The target was the molybdenum cofactor sulfurase middle domain-containing protein.

Target sequence: MNAGHFQPVAECGATTQAEAAGYHRQWLIANDSGQWLNRALCPRLAEVSVELRLGYLVLKAPGMLRMDIPLDVIEDDDSVRYSMKVGEQVVDVIDEGELAAAWISNFVQVPCRIMKVHPDTPVAAWPA

Starting minibinder sequence: SVSRERAEEIAREAKAAPSLDEMARVFDDAARELLRKGTVTVADLAKLINAFNKLDFPSEEDLEQAQALFYEFIRDVIRRQ

Every structure and every verdict on binding here was computed rather than measured.

The binder bearing p.Arg75Tyr was predicted to stick to the target far worse than the starting design, the first incumbent. Arg75, on the binder's fourth helix, had rested against target Leu99, and tyrosine did the same, so the contacts did not explain the drop. The lost positive charge or the stiffer side chain may have mattered.

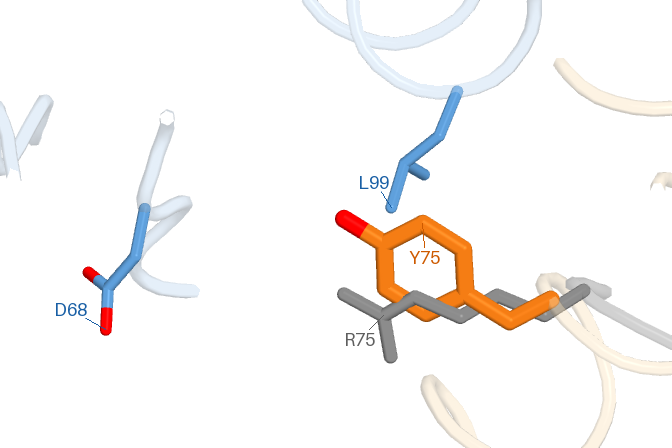
The p.Arg75Tyr site with target Asp68 and Leu99, showing the old side chain in gray, the new one in orange and target residues in blue. In every panel, a dashed line is a polar contact in that particular model; the description keeps to bonds found in a majority of the models.

Following p.Ile78Met, the target was expected to be bound much more weakly than by the incumbent. Ile78, further along the same helix, had packed against target Glu98 and Leu99. With methionine, no reliable placement of the binder emerged. A compact, branched side chain probably fitted this spot better than a long, flexible one.

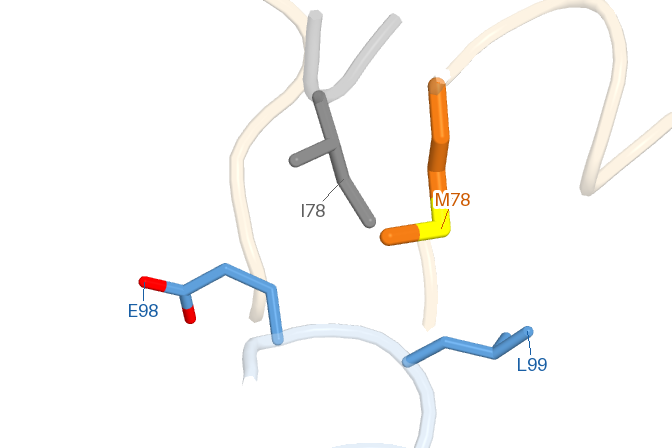
The p.Ile78Met site with target Glu98 and Leu99.

After p.Tyr71Trp, predicted binding was sharply reduced. Tyr71, also on the fourth helix, had touched target Leu65 and Leu99 while hydrogen bonding to the backbone of target Arg66. The tryptophan variant could not be docked with confidence. Its larger ring lacks the hydroxyl and presumably could not reproduce that combination of packing and polar contact.

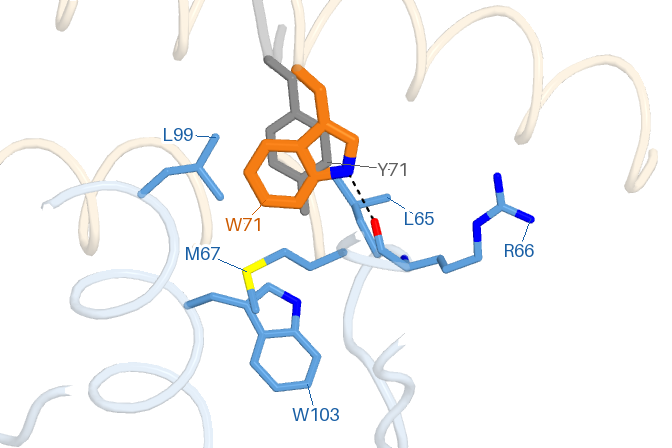
The p.Tyr71Trp site with target Leu65, Arg66, Met67, Leu99 and Trp103.

The p.Ala46Ile change badly hurt modelled binding. Ala46, on the binder's third helix, had sat against target Ala102. Isoleucine kept that contact, reached target Ser105 and made a backbone hydrogen bond to Asn106. Elsewhere, however, binder Tyr71 lost its bond to target Arg66, and binder Ile74 left target Leu99. The added bulk seemed to have shifted the binder at the fourth helix's expense.

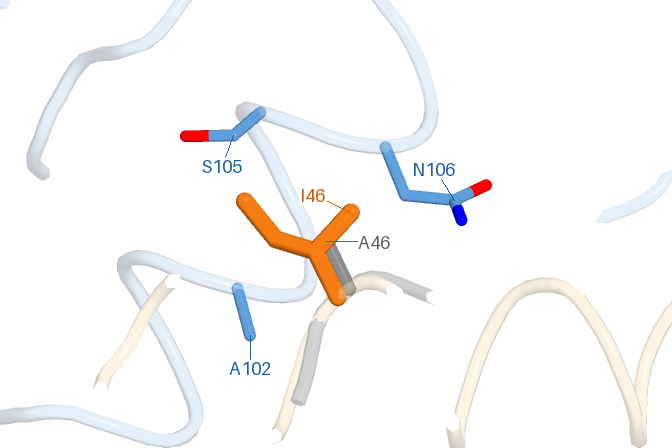
The p.Ala46Ile site with target Ala102, Ser105 and Asn106.

The design carrying p.Phe70Leu was predicted to hold the target less well than the incumbent. Phe70, on the fourth helix, had covered target Leu65, which the smaller leucine only grazed. Binder Leu63 gained a contact with Leu65, but this apparently did not make up for the aromatic ring.

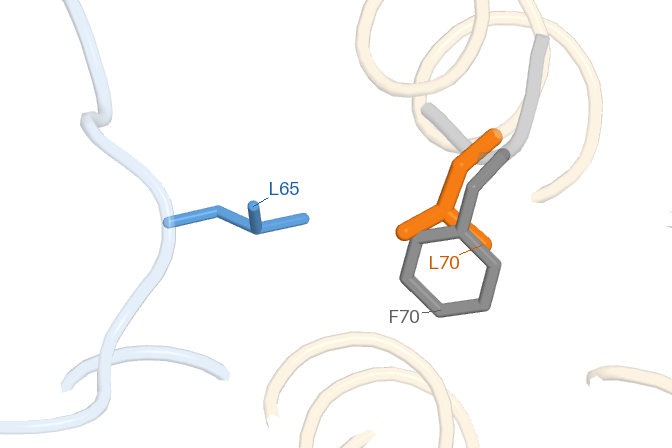
The p.Phe70Leu site with target Leu65.

With p.Leu45Glu + p.Ala46Leu, the target was expected to be bound far worse than by the incumbent. These third-helix neighbours had packed against target Glu98 and Ala102, respectively, and the variant had no trustworthy bound arrangement. Glutamate could have repelled Glu98, and leucine could have crowded position 46 as isoleucine seemed to, but their effects were not separable.

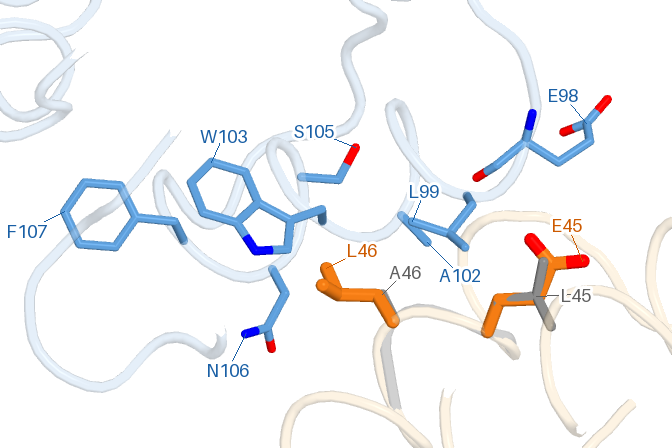
The p.Leu45Glu + p.Ala46Leu variant laid onto the earlier design's pose, with target residues including Glu98, Ala102 and Asn106.

Following p.Phe52Met + p.Val77Ile, computed binding was enhanced, and this design became the incumbent. Phe52, on the third helix, had packed against target Leu65, whereas methionine hardly reached it. Position 77, on the fourth helix, had no persistent target contact with either side chain. These contacts did not account for the gain. Altered packing within the binder was a possibility, and neither mutation could be credited alone.

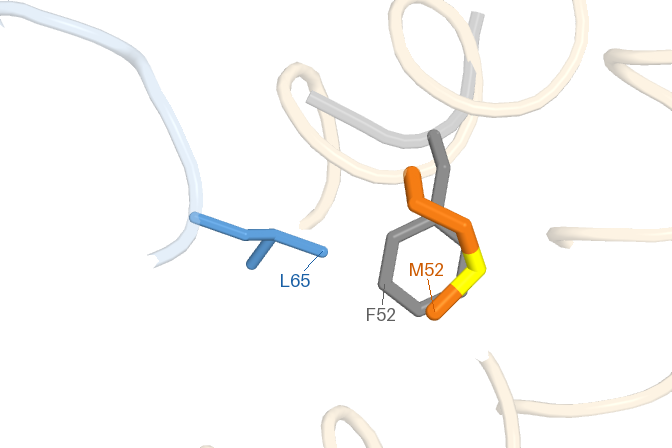
The p.Phe52Met site with target Leu65.

The p.Ala46Ser + p.Leu63Asp change greatly hurt predicted binding. Serine preserved both contacts that Ala46 made in the new incumbent, packing on target Ala102 and a backbone hydrogen bond to Asn106. Aspartate on the fourth helix skimmed target Leu65 just as leucine had, and binder Tyr71 even gained a bond to that residue's backbone. The contacts left the loss unexplained, though either mutation could have put a polar group in unfavorably nonpolar surroundings.

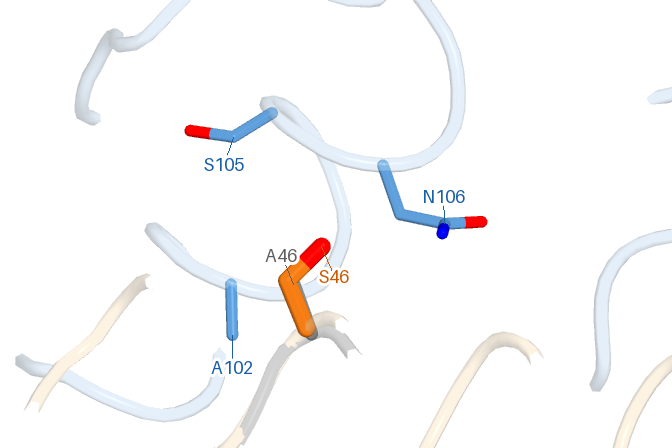
The p.Ala46Ser site with target Ala102, Ser105 and Asn106.

The binder bearing p.Ala31Glu was predicted to stick to the target better than the incumbent, and replaced it. Position 31 lay on the binder's second helix, and neither alanine nor glutamate made lasting contact with the target. Any benefit was presumably indirect, perhaps through the binder's own fold or its overall charge.

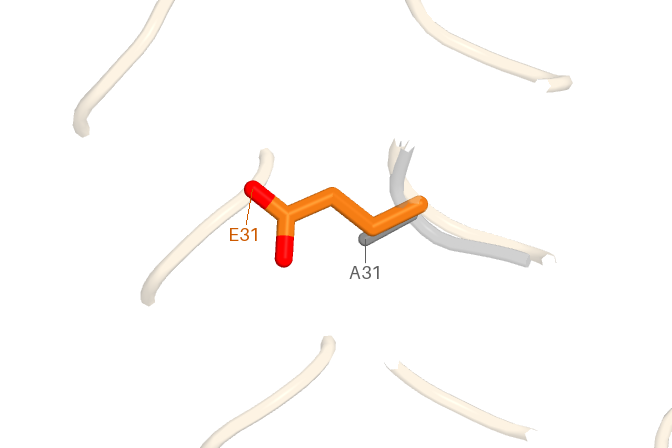
The p.Ala31Glu site, with no target residue near enough to be drawn.

Following p.Tyr71Glu, the target was expected to be held far more weakly than by the incumbent. Tyr71 had been packing against target Leu65, Arg66 and Leu99 and bonding to the Arg66 backbone. Glutamate gave no dependable model of the complex. A nearby arginine was apparently little compensation for replacing a ring with a charge between two leucines.

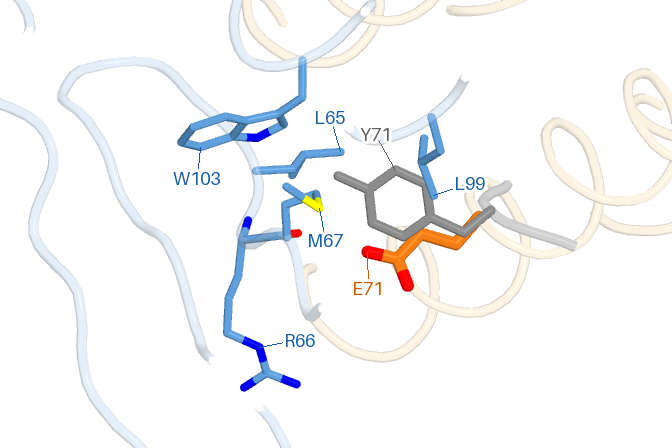
The p.Tyr71Glu site with target Leu65, Arg66, Met67, Leu99 and Trp103.

After p.Glu64Ser + p.Ile78Val, modelled binding fell steeply. Binder Glu64, on the fourth helix, had formed a salt bridge with target Arg66, while serine made no stable contact. Valine at 78 still met target Glu98 but no longer reached Leu99, and binder Tyr71 lost its hydrogen bond to Arg66. The helix seemed to have loosened at both ends of its contact surface, with each mutation's share unknown.

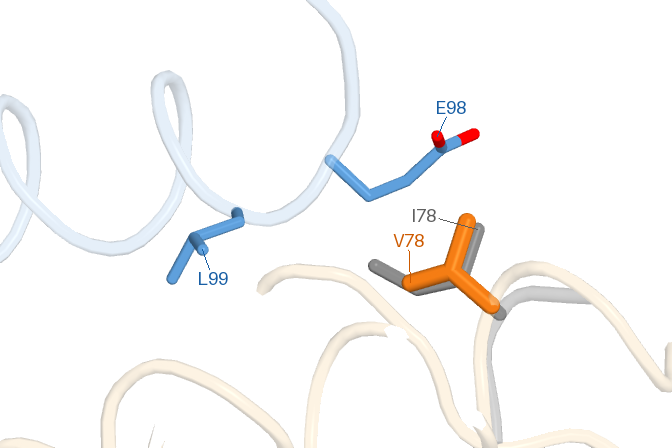
The p.Ile78Val site with target Glu98 and Leu99.

The p.Ile49Leu change severely hurt predicted binding. Ile49, on the third helix, had nestled against target Ala102 and Trp103. Leucine kept Trp103 but traded Ala102 for Met64 and Leu65 in the target's loop, and binder Asn53 lost a hydrogen bond to target Asn106. Since the two side chains are equal in size and similarly hydrophobic, shape was the likely cause.

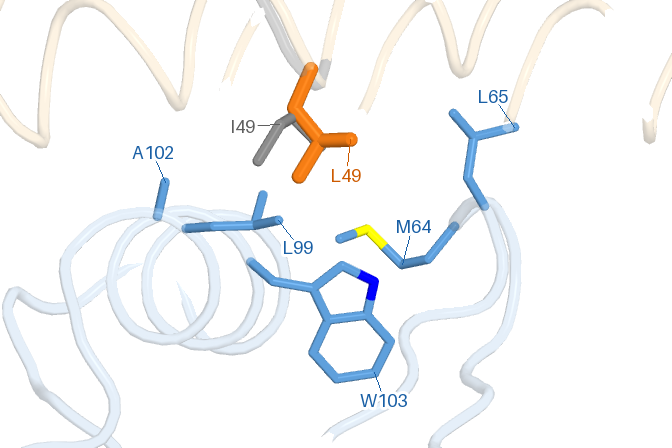
The p.Ile49Leu site with target Met64, Leu65, Leu99, Ala102 and Trp103.

The design with p.Asn53Leu + p.Glu64Gln was predicted to stick far worse than the incumbent. Asn53, on the third helix, had packed against target Gly63 and Met64 and hydrogen bonded to Asn106 and the backbones of Gly63 and Leu65. Leucine's side chain cannot make such bonds, and glutamine lacks the charge that paired binder Glu64 with target Arg66. The binder's position became uncertain, and either mutation could have been responsible.

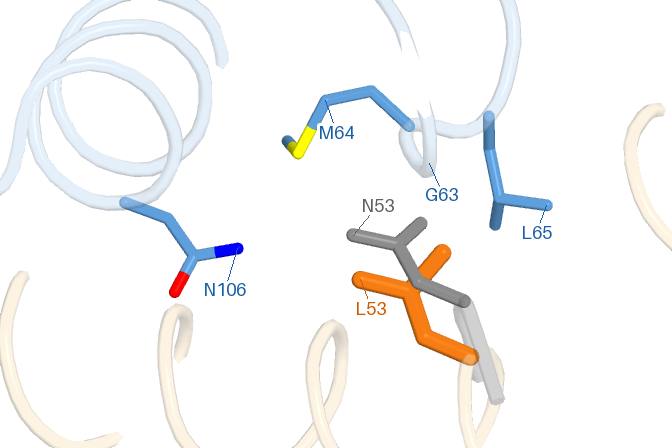
The p.Asn53Leu site with target Gly63, Met64, Leu65 and Asn106.

Following p.Gln67Ile, the target was expected to be bound much less well than by the incumbent. Gln67, on the fourth helix, had lain against target Leu65 and Arg66 and hydrogen bonded to the Arg66 backbone. Isoleucine retained only the Leu65 contact. This loop edge appeared to need a polar partner as well as nonpolar cover.

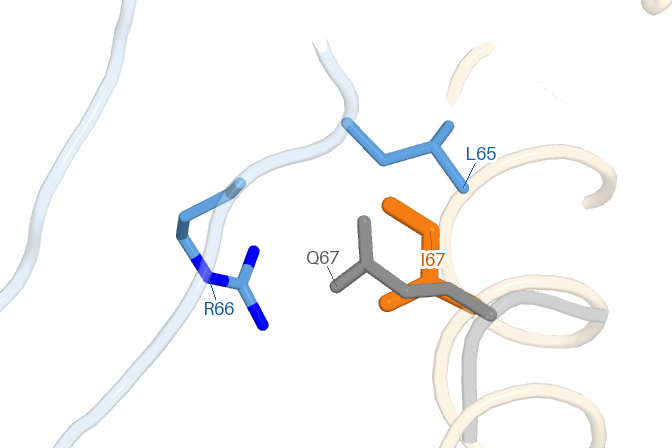
The p.Gln67Ile site with target Leu65 and Arg66.

With p.Asn50Arg, computed binding was greatly reduced. Asn50, on the third helix, had only brushed target Asn106, and arginine formed a hydrogen bond with it. Yet binder Asn53 lost its own bond to Asn106, and binder Ala46 came away from target Ala102. The long side chain seemed to have gained its bond by unsettling the helix's close fit.

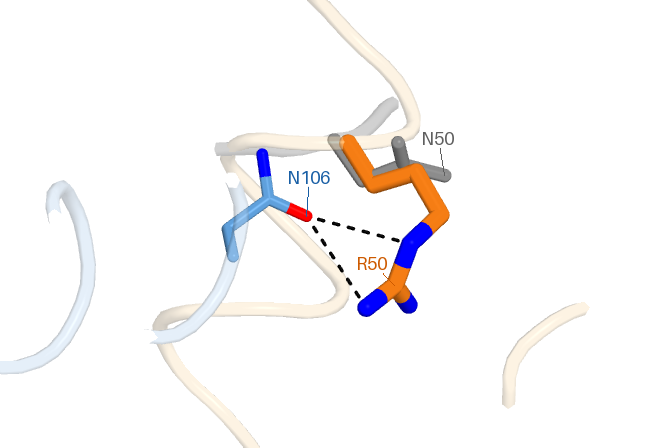
The p.Asn50Arg site with target Asn106.

The p.Glu64Ala change hurt predicted binding. Alanine lost the salt bridge to target Arg66 and made no steady contact in its place. This isolated binder position 64 and supported a real role for the charge pair. The drop was smaller than in the two double mutants involving this position, hinting that their other mutations had also been costly.

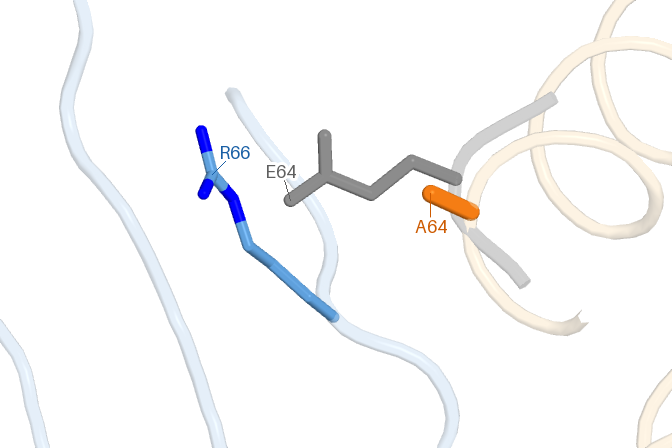
The p.Glu64Ala site with target Arg66.

The binder bearing p.Ile49Leu + p.Tyr71Ile was predicted to grip the target far worse than the incumbent, and no credible bound model resulted. The design changed both the residue facing target Ala102 and Trp103 and the ring spanning target Leu65 and Leu99. Isoleucine at 71 had no side-chain group to bond with the Arg66 backbone, but p.Ile49Leu had already fared very poorly alone, so the second mutation's cost was unclear.

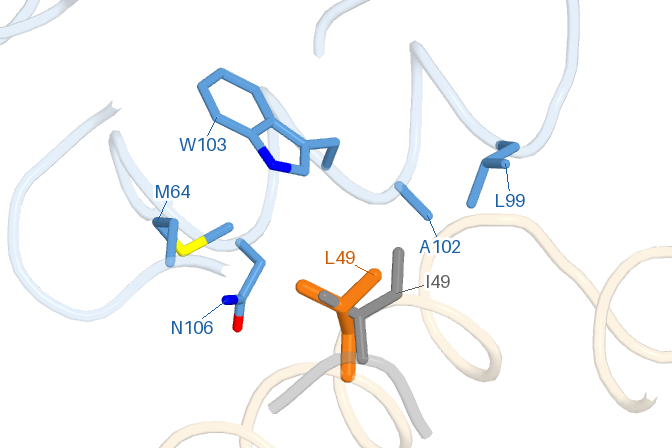
The p.Ile49Leu site in the double mutant, with target Met64, Leu99, Ala102, Trp103 and Asn106.

Following p.Asn53Ser, the target was expected to be bound better than by the incumbent, and the mutation was kept. Serine gave up asparagine's contacts with target Gly63 and Asn106, but still packed on Met64 and bonded to the Leu65 backbone. Binder Ala46 and Asn50 now packed against target Asn106. A smaller polar residue may have let the third helix settle closer, outweighing the lost hydrogen bonds.

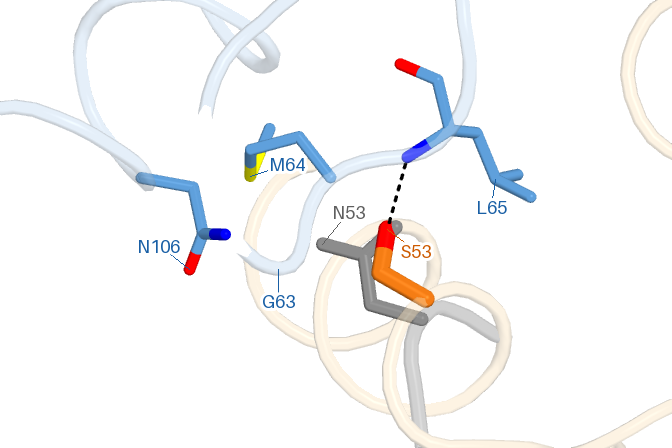
The p.Asn53Ser site with target Gly63, Met64, Leu65 and Asn106.

After p.Ile49Met + p.Met52Asp, predicted binding was much reduced. Methionine at 49 kept target Ala102 and Trp103 and added Leu99, while aspartate at 52, like its predecessor, scarcely met target Leu65. Binder Ser53, however, lost both its packing on target Met64 and its bond to Leu65. Either the longer residue at 49 or the charge at 52 could have dislodged it.

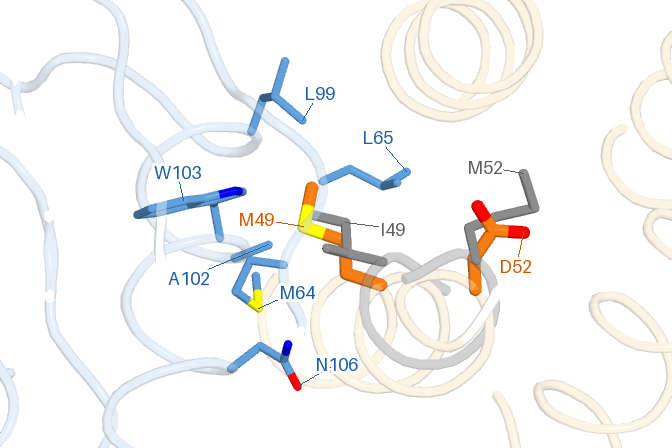
The p.Ile49Met + p.Met52Asp sites with target Met64, Leu65, Leu99, Ala102, Trp103 and Asn106.

The best design overall carried p.Ala31Glu + p.Phe52Met + p.Asn53Ser + p.Val77Ile. It was predicted to bind far better than the starting design, with a confidently modelled interface.

Final sequence: SVSRERAEEIAREAKAAPSLDEMARVFDDAERELLRKGTVTVADLAKLINAMSKLDFPSEEDLEQAQALFYEFIRDIIRRQ

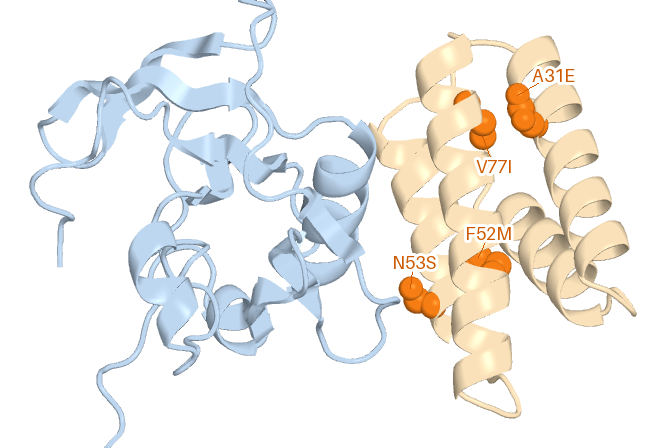
The whole final complex, with the target in pale blue, the binder in pale orange and the side chains that differ from the start as orange spheres.

The predictions favored a binder whose third and fourth helices covered two features of the target: the helix from Glu98 to Asn106 and the loop from Gly63 to Arg66. Against the target helix, they favored closely fitted nonpolar side chains. Binder Ala46 faced Ala102 and Asn106, Ile49 faced Ala102 and Trp103, and Ile78 faced Glu98 and Leu99. Binder Val42, Leu45 and Ile74 completed this surface, though none was varied alone, and Asn50 rested on target Asn106.

At the loop, the predictions favored aromatic cover for target Leu65 together with polar partners for the backbone. Binder Phe70 and Tyr71 supplied the rings, and Tyr71, which also reached target Leu99, was bettered by no replacement tried. Tyr71 and Gln67 bonded to the backbone of target Arg66, the small Ser53 bonded to that of Leu65, and an acidic residue at binder position 64 paired with the Arg66 side chain. Binder Glu31 and the Met52 and Ile77 pair were worth keeping, as was Arg75, although their contacts did not show why.

The predictions argued against added bulk at binder positions 46 and 50, reshaping the isoleucines at 49 and 78, shrinking Phe70, and removing the polar groups that met the loop. Designs that placed acidic residues at binder positions 45, 52, 63 or 71 also fared poorly, although only the one at 71 was tested alone. A new local contact was no sign of better predicted binding when it came at the cost of the fit elsewhere.